The target, a phage transcriptional regulator from Enterobacterales: MKHPAVERAIQIAGSQKSLAVAIGRPQSLISSWLNCKKKVSAKSVPEIVDLTNGEVLAHELRPDLPRVFPAPKD

The starting binder, an antibody Fv numbered sequentially along each chain: VH: EVQLVESGGGLVRPGRSLRLSCTVSGFTLKDYNMSWVRQAPGKGLEWISFIRNFNLRGTKEYAASVKGRFTISRDDSKNIAYLQMNSLKTEDTAVYYCTRLELPSRRKYSKYEKEVWGQGTTVTVSS VL: DIQMTQSPSSLSASVGDRVTITCRTSQDIYKFFAWYQQKPGKAPKLLIFDATSLQTGVPSRFSGSGSGTVFTLTISSLQPEDFAAYYCQQLNDFPRTFGQGTRLEIK

The site centered on the target's helical stretch from E7 to A13 and the loop after it. The light chain met target E7, Q11 and G14, while the heavy chain surrounded I12 and reached toward N53, E55 and L57. All structures and binding effects here were computed, not measured.

## Variant 1: heavy-chain 33 and 111

Heavy-chain N33V replaced a CDR-H1 asparagine that hydrogen-bonded to the target's I12 backbone. Heavy-chain K111E changed a residue with no steady contact.

This variant looked like a far better binder in the predictions and became the working design. Neither new residue held onto the target, and heavy-chain L56 lost target A13, so the contacts did not explain the gain.

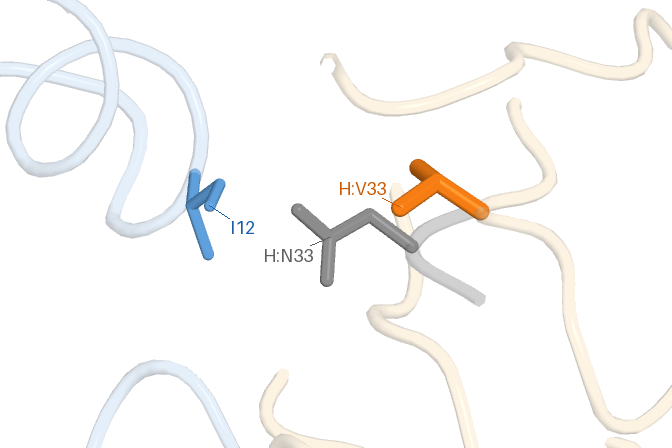
Heavy-chain N33V near target I12, with the old side chain gray, the new one orange and target residues blue. Here and below, any dashes link polar atoms that lie close in one sampled model; the description keeps to bonds found in a majority of the models.

## Variant 2: light-chain 30 and 91

Light-chain Y30N removed a CDR-L1 ring that lay against target K2 and E7 and hydrogen-bonded to E7. Light-chain L91K changed a residue grazing target G14.

Adding both was expected to tighten binding, and they were kept. N30 hydrogen-bonded to target K2, while K91 still only grazed G14. Either could have been responsible.

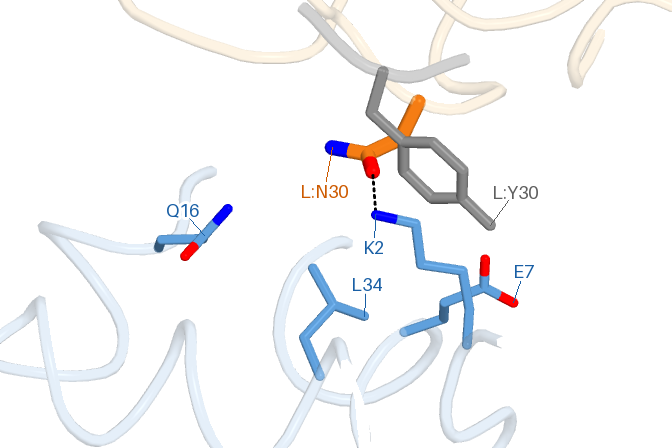
Light-chain Y30N with target K2, E7, Q16 and L34.

## Variant 3: heavy-chain 107, light-chain 30 and 55

Light-chain N30Y replaced the asparagine bonded to target K2. Heavy-chain R107D and light-chain Q55E changed residues without steady contacts.

Together they shifted predicted binding very unfavorably and were dropped. Y30 regained its earlier contacts, and the other two made none. Added negative charge may have suited the target's acidic patches poorly.

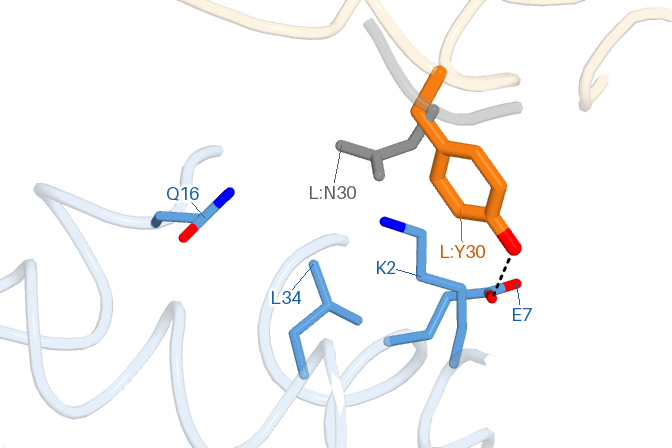
Light-chain N30Y with target K2, E7, Q16 and L34.

## Variant 4: heavy-chain 55, light-chain 30 and 92

Heavy-chain N55R replaced a residue resting on target N53. Light-chain N30E changed the partner of target K2, and light-chain N92M a residue brushing target G14 and S15.

Predicted affinity fell far below the working design's. No reliable pose emerged, so repulsion between light-chain E30 and target E7 remained only a guess.

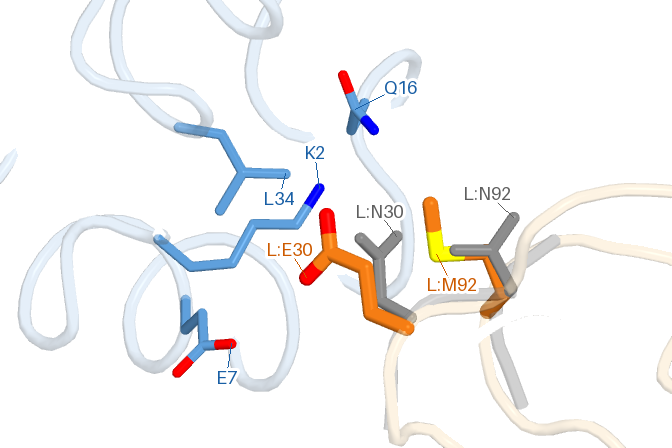
Light-chain N30E and N92M, laid onto the earlier design's pose, with target K2, E7, Q16 and L34.

## Variant 5: heavy-chain 33 and 113, light-chain 53

Heavy-chain V33N and E113S came with light-chain S53T. None of the old residues steadily touched the target.

The variant looked like a better binder computationally and was carried forward. N33 again bonded to the target's I12 backbone, and heavy-chain L56 recovered target A13. That may have helped, although variant 1 had improved while losing the same contacts.

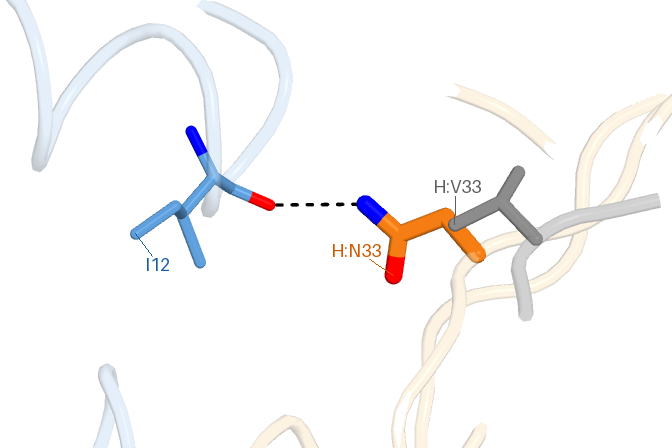
Heavy-chain V33N near target I12.

## Variant 6: heavy-chain 102, light-chain 30 and 55

Heavy-chain E102Y replaced a CDR-H3 residue skimming target Q11. Light-chain N30Y again changed the partner of target K2, and light-chain Q55E a residue away from the target.

This set was expected to tighten binding and joined the working design. Y30 recovered its contacts, while Y102 still only skimmed Q11. New hydrogen bonds linked heavy-chain N55 and R106 to the backbones of target D50 and G54, respectively, and heavy-chain Y112 to target E55, suggesting better-seated loops. The shared light-chain replacements cast suspicion on heavy-chain R107D in variant 3, though the backgrounds differed.

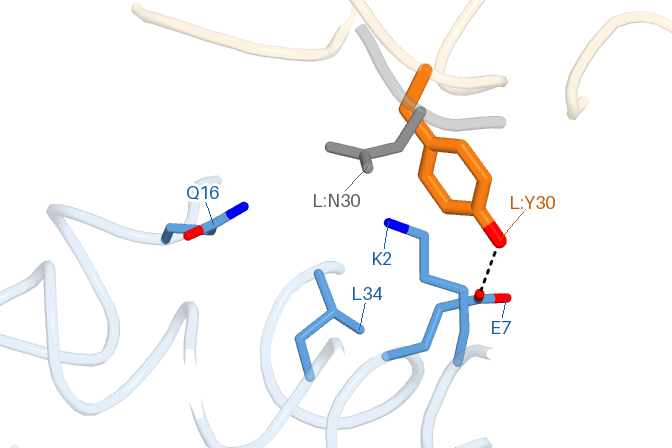
Light-chain N30Y with target K2, E7, Q16 and L34.

## Variant 7: light-chain 93 and 96

In CDR-L3, light-chain D93E changed a residue brushing target S15, and R96Y one hydrogen-bonded to the target's G14 backbone.

The pair left predicted binding about where it was and was not kept. E93 remained peripheral. Y96 preserved the bond and leaned on G14, suggesting that a neutral donor could serve here.

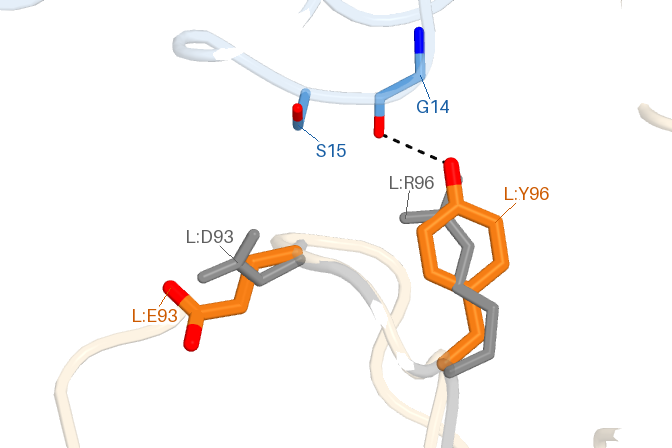
Light-chain R96Y and D93E with target G14 and S15.

## Variant 8: heavy-chain 52 and 103

Heavy-chain R52Q shortened a CDR-H2 residue bonded to target S18 and the A13 backbone. Heavy-chain L103D replaced a leucine against target I12.

Predicted affinity decreased sharply. Q52 kept only the A13 bond, D103 lost contact, and heavy-chain N55 let go of the target. New contacts from heavy-chain P104 and S105 apparently could not compensate. Aspartate was probably a poor neighbor for hydrophobic I12.

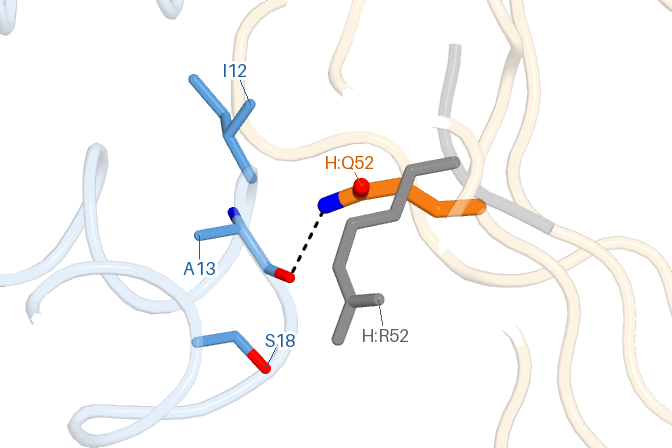
Heavy-chain R52Q with target I12, A13 and S18.

## Variant 9: heavy-chain 31, 56 and 112

Heavy-chain L56H replaced a leucine nestled against target I12, A13 and L51. Heavy-chain D31E changed a residue grazing target N53, and Y112R one that packed and hydrogen-bonded with target E55.

The modelled variant looked like a worse binder. R112 formed a salt bridge with E55, but E31 and H56 held nothing, and heavy-chain R52 and N55 each lost a hydrogen bond. Polar histidine likely suited the greasy patch poorly.

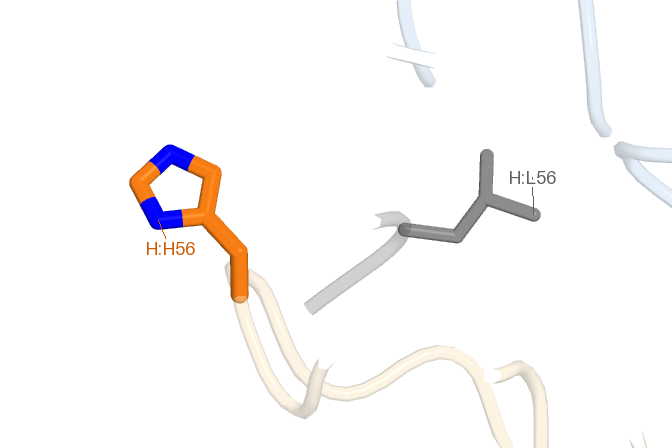
Heavy-chain L56H, with the old binder laid onto the new pose and no target residue close enough to draw.

## Variant 10: heavy-chain 56, 104 and 107

Heavy-chain L56I reshaped that same leucine. Heavy-chain P104D replaced a proline lying across target R8, Q11 and I12, and R107H a residue without steady contact.

These replacements were expected to weaken binding greatly, and no dependable pose was found. Losing proline's rigidity and nonpolar surface was one plausible cause.

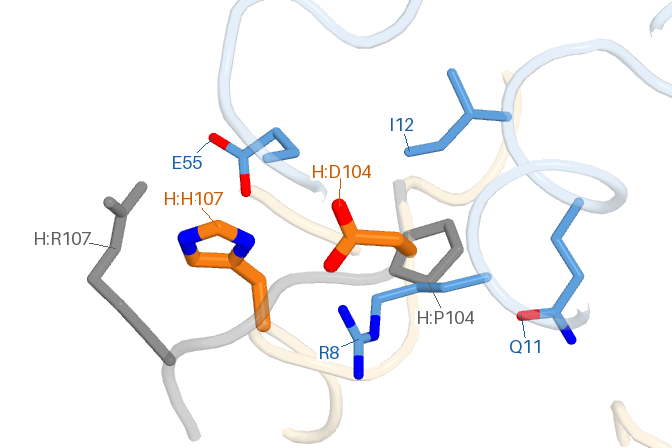
Heavy-chain P104D and R107H with target R8, Q11, I12 and E55.

## Variant 11: heavy-chain 56, light-chain 30

Heavy-chain L56G removed the side chain covering target I12, A13 and L51. Light-chain Y30N removed the ring against target K2 and E7.

Predicted binding shifted very unfavorably. G56 only grazed L51, N30 bonded to K2, and heavy-chain R106 lost its bond to target G54. Since Y30N had featured in an earlier gain, the missing leucine seemed the likelier cause.

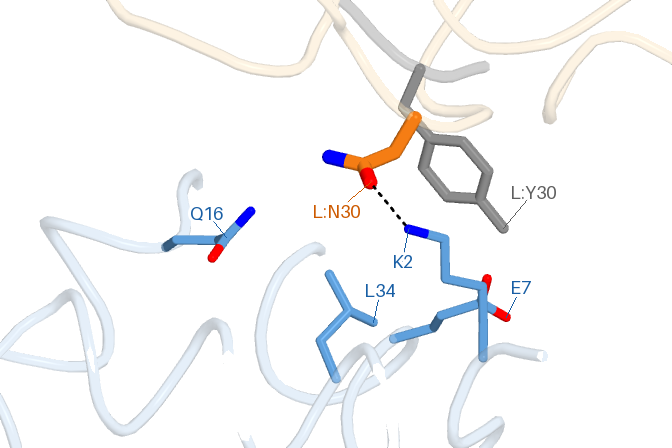
Light-chain Y30N with target K2, E7, Q16 and L34.

## Variant 12: heavy-chain 104 and 105

Heavy-chain P104L changed the proline on target R8, Q11 and I12, and S105T a serine hydrogen-bonded to target E55.

Computed affinity decreased. L104 kept R8 and Q11, but both it and heavy-chain L103 lost I12. Heavy-chain T105, R106 and Y112 lacked the earlier hydrogen bonds to target G54 and E55, suggesting that CDR-H3 had shifted.

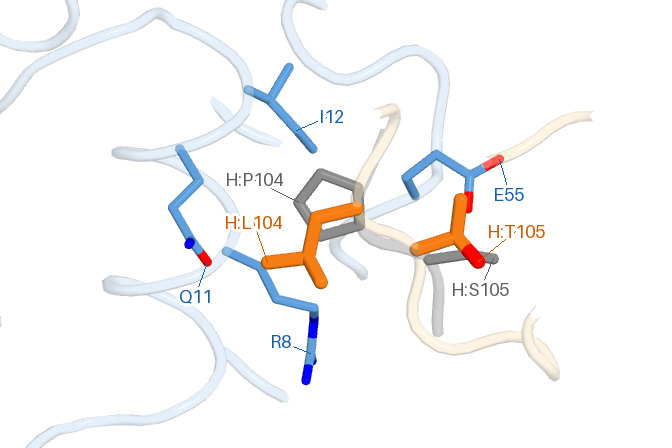
Heavy-chain P104L and S105T with target R8, Q11, I12 and E55.

## Variant 13: heavy-chain 104, light-chain 96

Heavy-chain P104G removed the ring on the target helix, and light-chain R96G the side chain bonded to target G14.

This looked like a far worse binder in the predictions, with no trustworthy pose. Glycines may have both stripped contacts and loosened the loops.

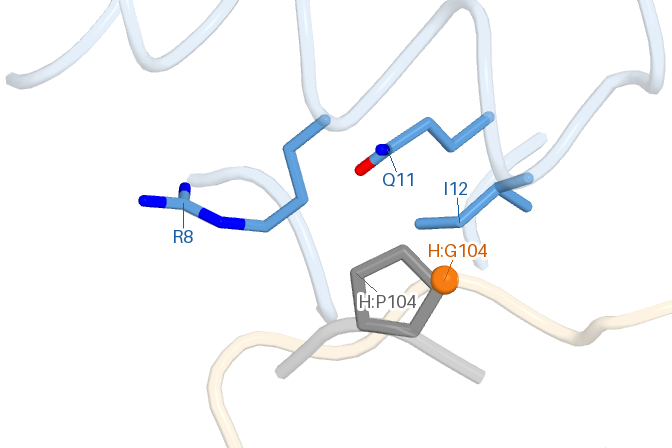
Heavy-chain P104G with target R8, Q11 and I12.

## Variant 14: heavy-chain 105, light-chain 91 and 96

Heavy-chain S105E replaced the serine bonded to target E55. Light-chain K91T and R96H changed residues that respectively grazed and hydrogen-bonded to target G14.

Adding them was expected to make binding much weaker. Both light-chain contacts survived, but E105 pressed against target E55, and heavy-chain N55 and R106 lost their bonds to the target backbone. Repulsion between the glutamates was the likeliest explanation.

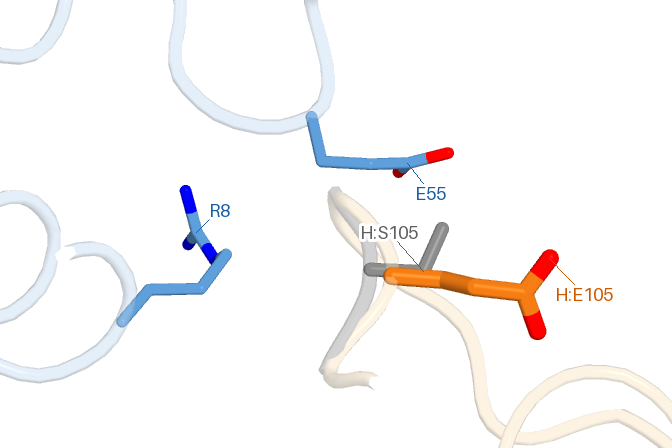
Heavy-chain S105E with target R8 and E55.

## Variant 15: heavy-chain 103, 104 and 107

Heavy-chain L103F and P104I replaced the CDR-H3 residues covering target I12, and R107N one with no steady contact.

The set moved predicted binding very unfavorably. F103 lay on target E55, and I104 kept only R8. Heavy-chain R106 gained a salt bridge to target E60 but neared like-charged R8, and bonds to target G54 and E55 disappeared. The bulkier residues probably displaced the loop.

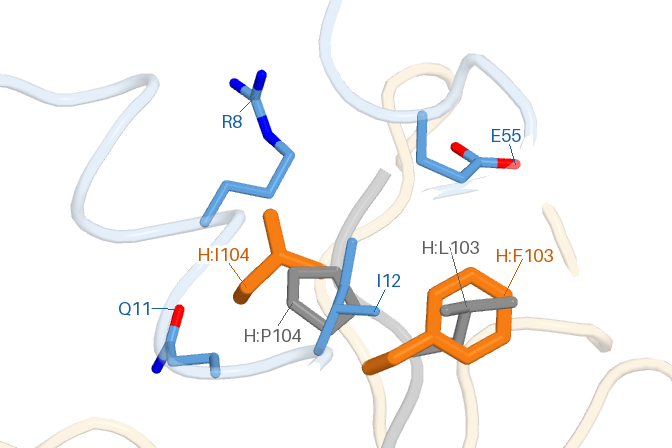
Heavy-chain P104I and L103F with target R8, Q11, I12 and E55.

## What the target wants

The best design overall was variant 6: VH: EVQLVESGGGLVRPGRSLRLSCTVSGFTLKDYNMSWVRQAPGKGLEWISFIRNFNLRGTKEYAASVKGRFTISRDDSKNIAYLQMNSLKTEDTAVYYCTRLYLPSRRKYSEYSKEVWGQGTTVTVSS VL: DIQMTQSPSSLSASVGDRVTITCRTSQDIYKFFAWYQQKPGKAPKLLIFDATTLETGVPSRFSGSGSGTVFTLTISSLQPEDFAAYYCQQKNDFPRTFGQGTRLEIK

It was predicted to bind far better than the start, with a confidently modelled interface. It carried heavy-chain E102Y, K111E and E113S and light-chain S53T, Q55E and L91K. None made a steady target contact, so their effects were presumably indirect.

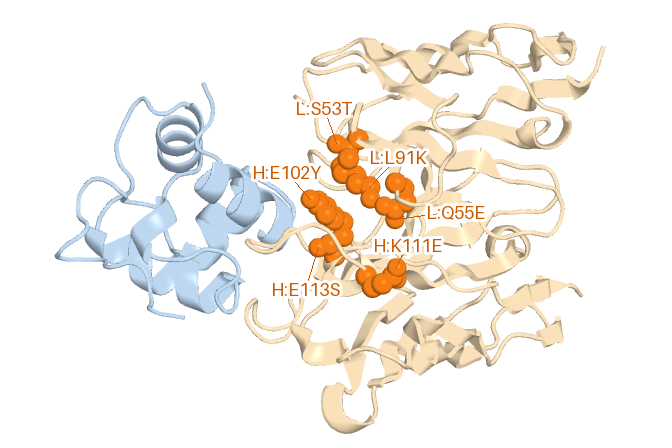
The final complex, with the target pale blue, the binder pale orange and side chains that differ from the start as orange spheres.

Replacements always came in groups, so single-position lessons are inferences. The predictions favored closely fitting nonpolar residues around target I12: heavy-chain L56, L103 and P104. They also favored hydrogen-bond donors, with heavy-chain R52 toward target A13 and S18, N55 toward D50, and S105, R106 and Y112 toward G54 and E55.

On the light chain, the favored design placed Y30, K31 and F32 around target E7 and D50 at target Q11. Position 96 appeared to accept arginine or tyrosine as a donor to target G14.

The predictions disfavored acidic residues facing target I12 or E55, and both smaller and bulkier substitutes in the nonpolar cluster. Every variant that replaced heavy-chain R107 also fared much worse, although it made no steady contact itself.